Designing a minibinder against the Hippea ThiamineS protein

The target is the ThiamineS protein from Hippea, or possibly one domain of it.

Target sequence: MVKISFYTLFRLDLGIKDITLEIDKEISLEKLLLLAERKIGKKFTYKLIENGKLLNTAIVLVNGKNVHHLEGLKTLIKNGDKIDLFPPGGGG

The site combines a largely hydrophobic strand surface (Tyr7, Ile59, Leu61, Asp84, Phe86), a helical patch (Leu9, Arg11, Leu12), and loops bearing Thr8, Lys17, Lys65 and a glycine-rich tail.

Our 84-residue starting binder: MRLEIEVHEFPEAGFTLVEVWVKDGDKEVPVMYILFKDGKYTINPYLDEVYSLEDKDRVRRLLRDTTITVRVDGREVRVPLRIQ

All structures and binding outcomes here are computed, and none is measured. Each round makes substitutions in the incumbent, the best binder so far, and we carry them forward only if they improve on it.

Round 1. Do p.Ala13Gly and p.Glu19Asp give the target a stronger partner?

Result: No, a much weaker one is predicted. On strand 2, the binder's Glu19 forms a salt bridge with target Arg11 and a hydrogen bond to the Thr8 backbone. The shorter aspartate makes neither. Loop residue 13 trades packing on target Leu61 for a backbone hydrogen bond with target Gly64, which apparently cannot compensate.

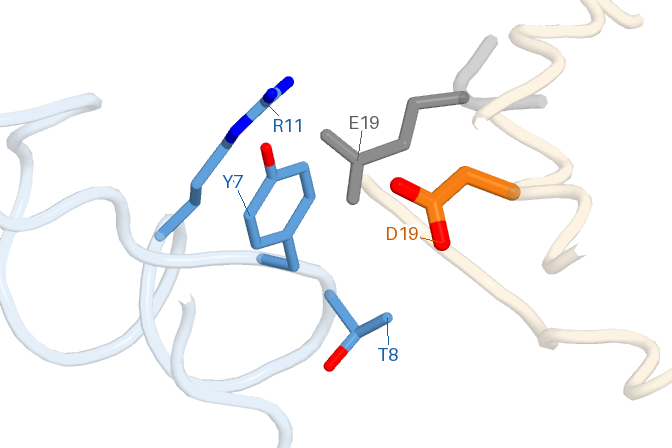
Here p.Glu19Asp appears beside target Tyr7, Thr8 and Arg11, with the old side chain gray, the new one orange and target residues blue. These views use one predicted model apiece and draw its polar contacts as dashes; only those that persist from model to model count as bonds in the text.

Round 2. What's the binding verdict on p.Glu19Asp with p.Leu35Lys?

Result: Unfavorable, with far weaker predicted binding. Asp19 keeps the salt bridge to target Arg11 but misses the backbone hydrogen bond. On strand 3, Leu35 rests against target Gly91 and Gly92, whereas lysine finds no lasting partner.

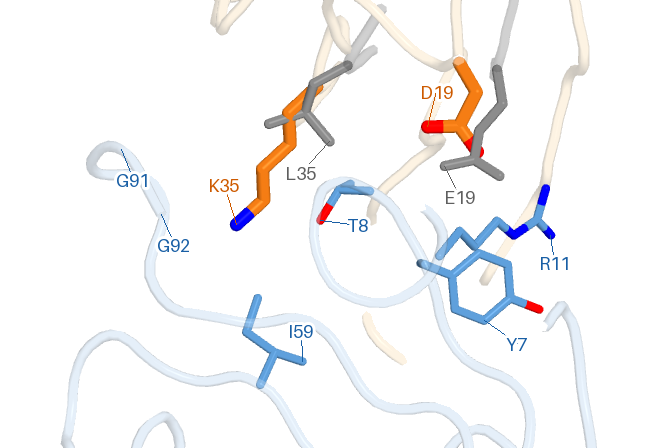
The p.Glu19Asp and p.Leu35Lys substitutions are shown with target Thr8, Arg11, Gly91 and Gly92.

Round 3. Is the variant with p.Glu19Asp and p.Val50Lys likely to gain or lose affinity?

Result: It is likely to lose affinity. Asp19 again retains only its salt bridge. Loop residue Val50 covers target Leu12, and its replacement does not, plausibly because a charged lysine prefers water to leucine.

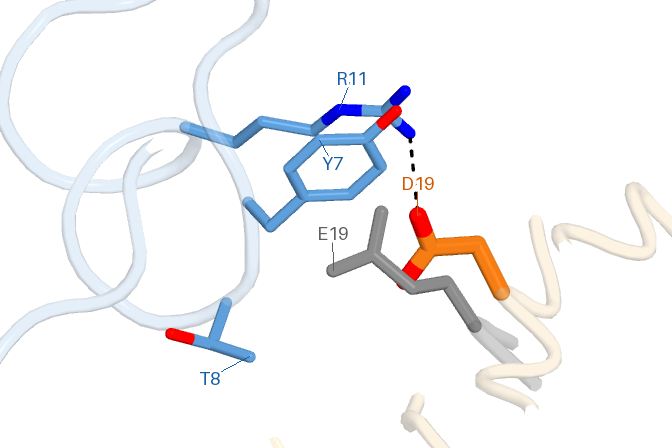
Target Tyr7, Thr8 and Arg11 are drawn around p.Glu19Asp.

Round 4. What's the likely effect of p.Ala13Gly with p.Tyr46Asp?

Result: Likely a large loss in binding. The complex cannot be modelled reliably, so we can reason only from what is removed: Ala13's methyl against target Leu61, and a loop tyrosine covering target Thr8, Leu9 and Leu12. A small, charged aspartate probably suits those leucines poorly.

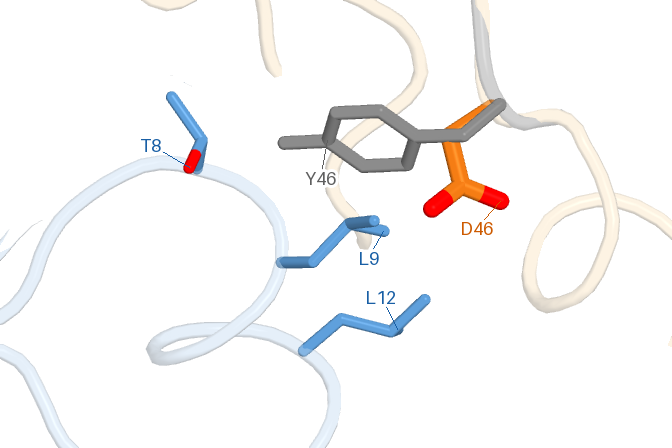
The variant is laid onto the earlier pose to show p.Tyr46Asp with target Thr8, Leu9 and Leu12.

Round 5. Is pairing p.Glu6Tyr with p.Glu19Asp neutral for binding?

Result: No, it is predicted to be highly detrimental. Glu6, on strand 1, pairs with the positive charges of target Arg11 and Lys17. Uncharged tyrosine holds neither, while Asp19 once more lacks the hydrogen bond to target Thr8.

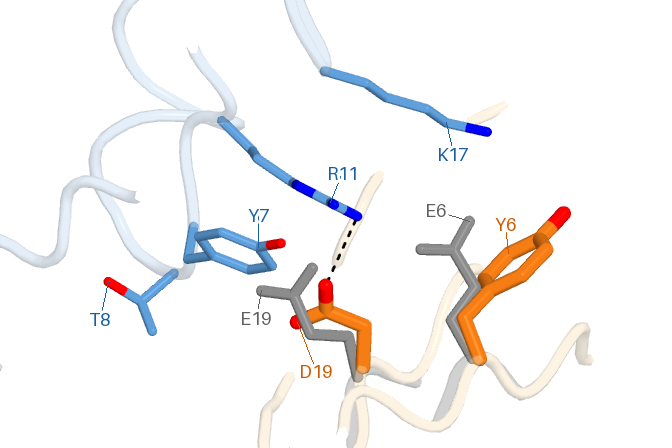
This view shows p.Glu6Tyr and p.Glu19Asp with target Tyr7, Thr8, Arg11 and Lys17.

Round 6. Would p.Ala13Val and p.Phe15Lys make a stronger partner?

Result: No, the model expects a weaker one. Valine still meets target Leu61. On strand 2, however, lysine gives up Phe15's packing on target Leu61, Phe86 and Gly92 for a hydrogen bond to the Gly91 backbone. That looks a poor exchange on a hydrophobic surface. The binder also gains a salt bridge at Glu28 but loses Glu19's.

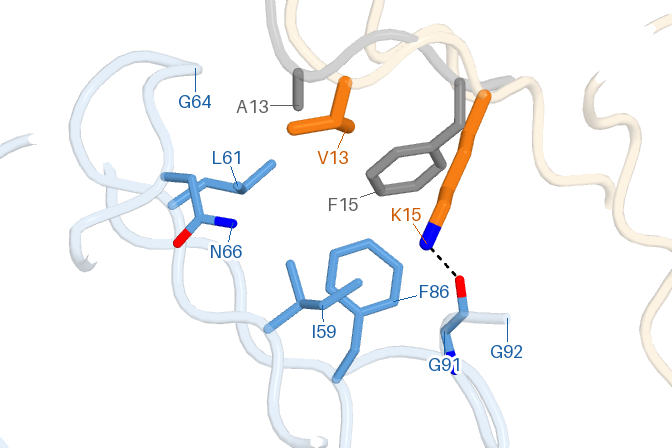
The p.Ala13Val and p.Phe15Lys substitutions appear with target Leu61, Phe86, Gly91 and Gly92.

Round 7. What's the verdict on p.Glu6Ala with p.Leu35Ser?

Result: Unfavorable, with much weaker binding expected. Alanine has no charge to offer target Arg11 and Lys17, and the small serine lets go of the target's glycine tail. Either change could account for the drop.

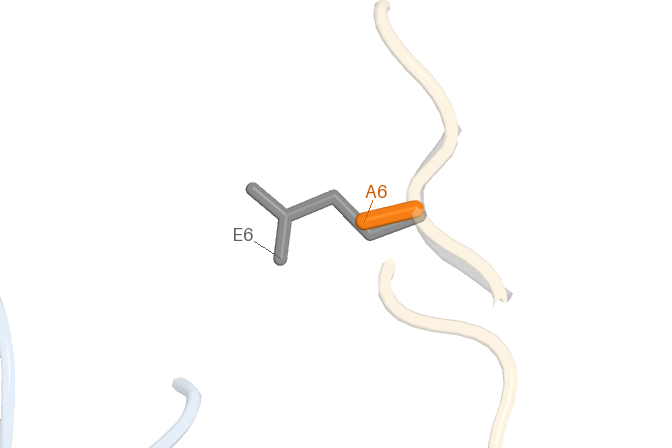
The old binder is laid onto the new pose at p.Glu6Ala, with no target residue close enough to draw.

Round 8. Should we expect p.Phe10Tyr and p.Glu12Phe to gain or lose affinity?

Result: We expect a large loss, and no dependable binding arrangement emerges. In the incumbent, Phe10 on strand 1 sits among target Tyr7, Leu61, Asp84 and Phe86, while loop residue Glu12 lies against target Lys65. An added hydroxyl may crowd the first site, or the lysine may prefer an acidic neighbor.

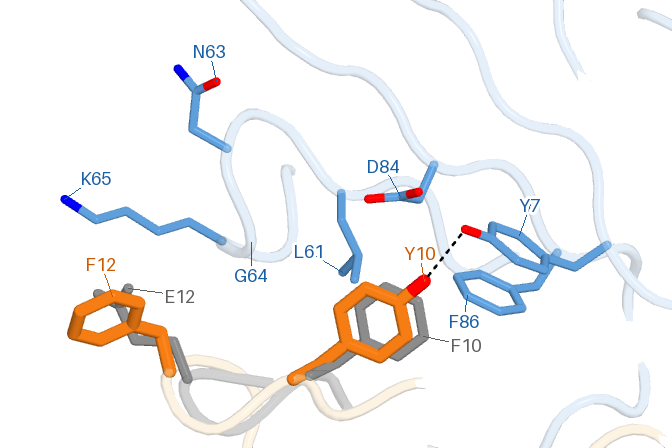
Target Tyr7, Leu61, Lys65, Asp84 and Phe86 accompany p.Phe10Tyr and p.Glu12Phe.

Round 9. What are p.Ala13Phe and p.Val50Ala likely to do?

Result: They likely cause a large loss in binding. Phe13 extends beyond target Leu61 to Ile59 and Asn66, and Ala50 still touches target Leu12. Despite new contacts elsewhere, binder Leu17 leaves target Phe86 and the Glu19 salt bridge breaks. Perhaps the bulky ring disturbs the fit of strand 2.

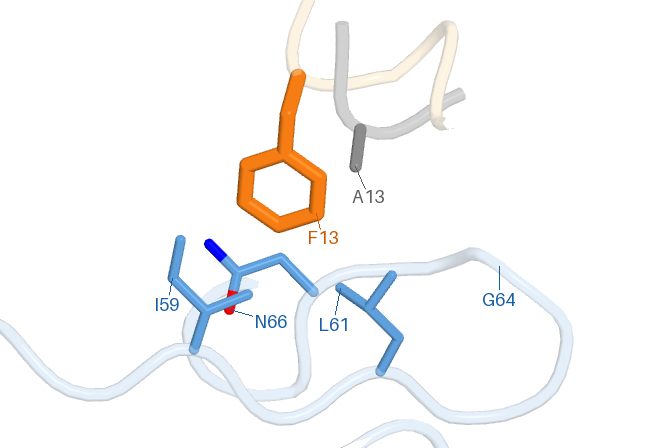
Here p.Ala13Phe is drawn with target Ile59, Leu61, Gly64 and Asn66.

Round 10. Are p.Phe15Leu and p.Trp21Gln neutral together?

Result: No, they are modelled as detrimental. Leu15 touches target Ile59 but gives up Leu61, Phe86 and Gly92, suggesting that hydrophobicity alone cannot replace the ring. Further along strand 2, Trp21 lies against target Arg11 and Lys17, whereas glutamine only grazes Arg11.

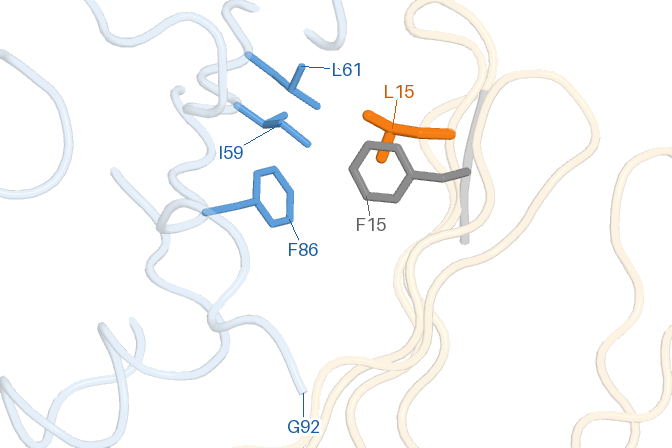
This close-up shows p.Phe15Leu with target Ile59, Leu61, Phe86 and Gly92.

Round 11. Do p.Tyr46Phe and p.Glu49Met give the target a stronger partner?

Result: Yes, a stronger one is predicted, and it becomes the incumbent. Phe46 keeps a ring on target Leu9 and Leu12, though contact with Thr8 lapses here. Nearby in the loop, Glu49 only brushes those leucines, while methionine settles against Leu9. Shedding a hydroxyl and a charge plausibly suits this oily patch, but we cannot divide the credit.

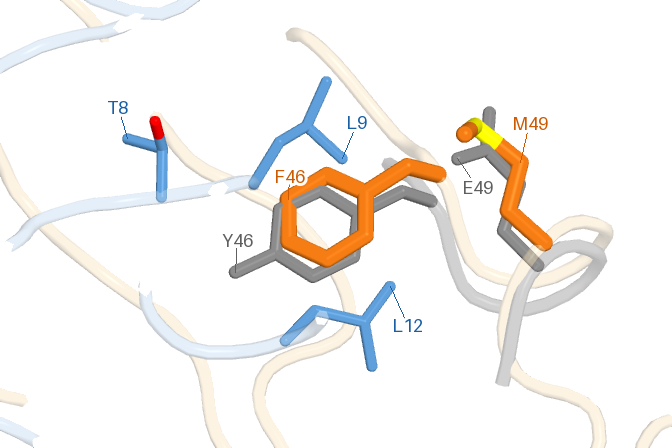
The p.Tyr46Phe and p.Glu49Met substitutions are shown with target Thr8, Leu9 and Leu12.

Round 12. What's the binding verdict on p.Leu17Ala with p.Tyr33Gln?

Result: Unfavorable, with far weaker computed binding. On strand 2, Leu17 spans target Tyr7, Thr8 and Phe86, but alanine reaches only Phe86. On strand 3, Tyr33 contacts target Thr8 and Gly90 and hydrogen-bonds to the Gly89 backbone; glutamine instead meets Phe86. The binder shifts, perhaps because the smaller side chains no longer brace it.

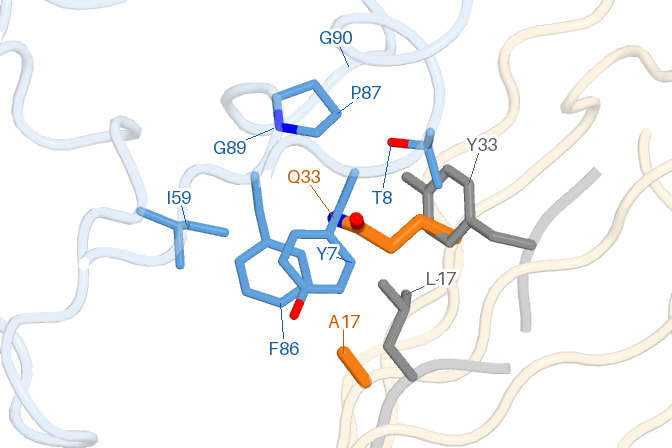
Target Tyr7, Thr8, Phe86, Gly89 and Gly90 are drawn around p.Leu17Ala and p.Tyr33Gln.

Round 13. Is affinity likely to rise or fall with p.Glu6Asp and p.Tyr33Asn?

Result: It is likely to fall sharply. Asp6 preserves the charge yet loses the salt bridges to target Arg11 and Lys17, so reach seems to matter. Asn33 still touches target Thr8 and hydrogen-bonds to the backbone of Gly90 instead of Gly89, but it has no ring to lay on the tail.

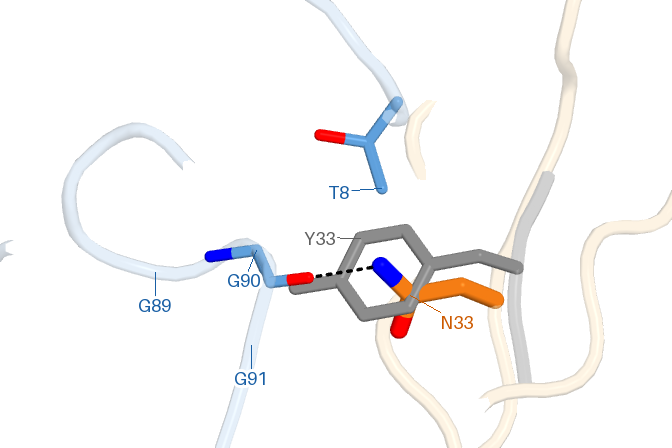
Here p.Tyr33Asn appears with target Thr8, Gly89, Gly90 and Gly91.

Round 14. What's the likely effect of p.Glu9Pro with p.Trp21Val?

Result: Likely a gain in binding, and both substitutions join the incumbent. Position 9, on strand 1, has no persistent target contact before or after. Val21 gives up tryptophan's packing on target Arg11 and Lys17 and merely skims Arg11, while binder Glu19 moves its packing from target Arg11 to Tyr7. These contacts do not explain the gain.

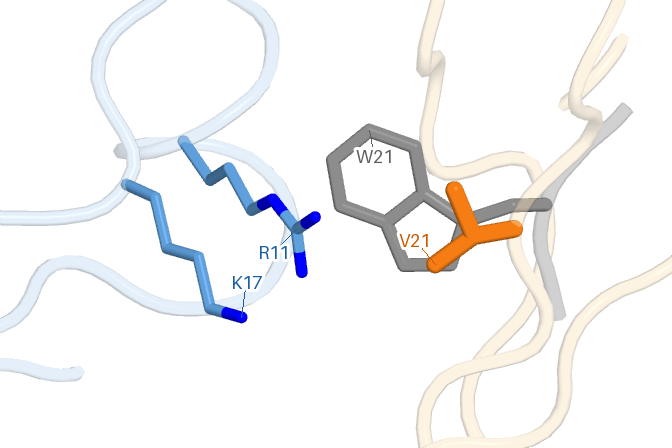
This view shows p.Trp21Val with target Arg11 and Lys17.

Round 15. Is combining p.Phe10Val and p.Leu35His a neutral change?

Result: No, it is predicted to be very detrimental. Val10 keeps target Phe86 but loses Tyr7, Leu61 and Asp84, probably leaving the site underfilled. Leu35 has no stable target contact in this incumbent, and histidine adds one with target Gly89, apparently too little to compensate.

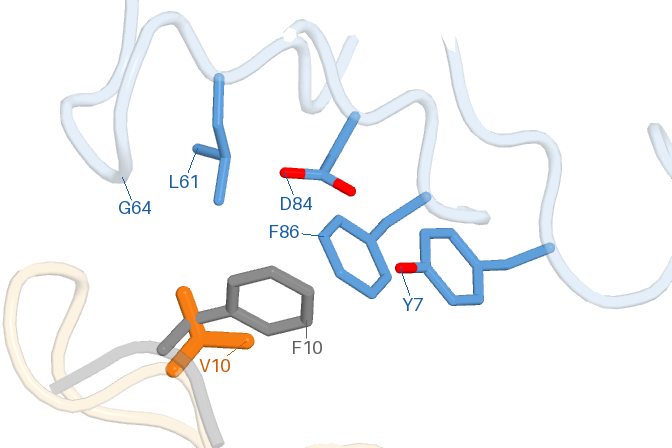
Target Tyr7, Leu61, Asp84 and Phe86 surround p.Phe10Val.

Round 16. Would p.Ala13Leu and p.Phe15Met make a stronger partner?

Result: No, the prediction is a far weaker one. Leu13 touches target Leu61, just as alanine does. Phe15 now spans target Ile59, Leu61 and Phe86, whereas methionine holds only Phe86. A flexible chain seems a poor stand-in for the broad ring, although the extra bulk at 13 may contribute.

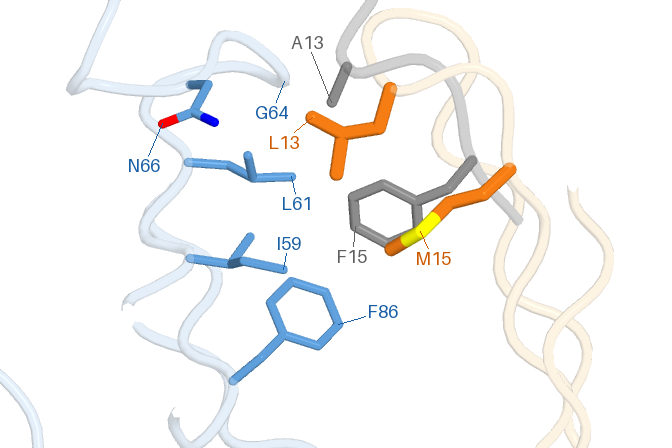
The p.Ala13Leu and p.Phe15Met substitutions appear with target Ile59, Leu61 and Phe86.

Round 17. What's the verdict on p.Glu6Lys with p.Leu35Ile?

Result: Unfavorable, with much weaker modelled binding. Lys6 puts a positive charge near target Arg11 and Lys17, replacing salt bridges with probable repulsion. Neither leucine nor isoleucine at 35 engages the target steadily, so charge reversal is the likelier cause, though it is not tested alone.

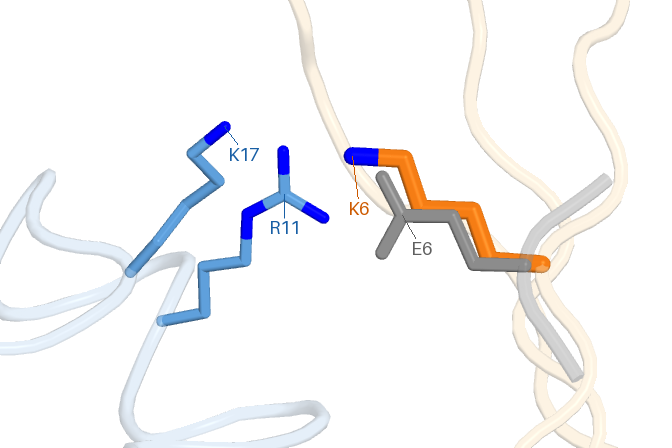
Here p.Glu6Lys is drawn with target Arg11 and Lys17.

Round 18. Is the variant with p.Val21Trp and p.Tyr33Phe likely to gain or lose affinity?

Result: It is likely to lose a great deal. Trp21 regains packing on target Arg11, but binder Glu6 loses its salt bridge to target Lys17. Phe33 stays on target Gly90, leaves Thr8 and, lacking a hydroxyl, drops the hydrogen bond to Gly89. Both substitutions remain suspects.

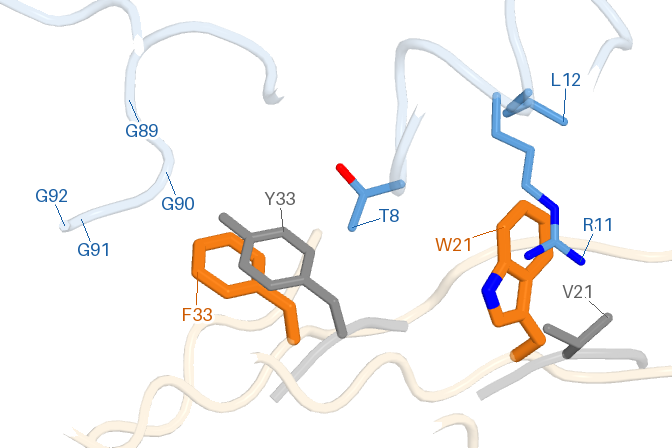
Target Thr8, Arg11, Gly89 and Gly90 accompany p.Val21Trp and p.Tyr33Phe.

The best design overall carries p.Glu9Pro, p.Trp21Val, p.Tyr46Phe and p.Glu49Met. It is predicted to bind far better than the starting binder, through a confidently modelled interface.

Final sequence: MRLEIEVHPFPEAGFTLVEVVVKDGDKEVPVMYILFKDGKYTINPFLDMVYSLEDKDRVRRLLRDTTITVRVDGREVRVPLRIQ

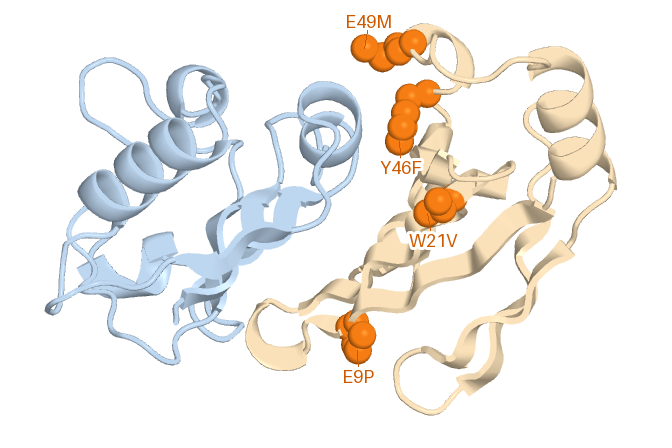
The whole final complex shows the target in pale blue, the binder in pale orange and side chains that differ from the start as orange spheres.

So what does this target want? Because substitutions come in pairs, each lesson is an inference. Over the target's strand surface, the predictions favor phenylalanine at binder positions 10 and 15, leucine at 17 and a small alanine at 13. Facing target Arg11 and Lys17, they favor glutamate at 6, with another at 19 reaching both Arg11 and the Thr8 backbone. Binder Tyr33 offers the glycine tail a ring and a hydrogen bond, while nonpolar Phe46, Met49 and Val50 cover target Leu9 and Leu12. Binder Pro9 and Val21 are favored together, for unclear reasons.

The predictions argue against shortening or neutralizing the glutamates at 6 and 19, putting a positive charge at 6, trading away the interface rings at 10, 15 and 33, enlarging residue 13, and placing charges against the target's hydrophobic patches.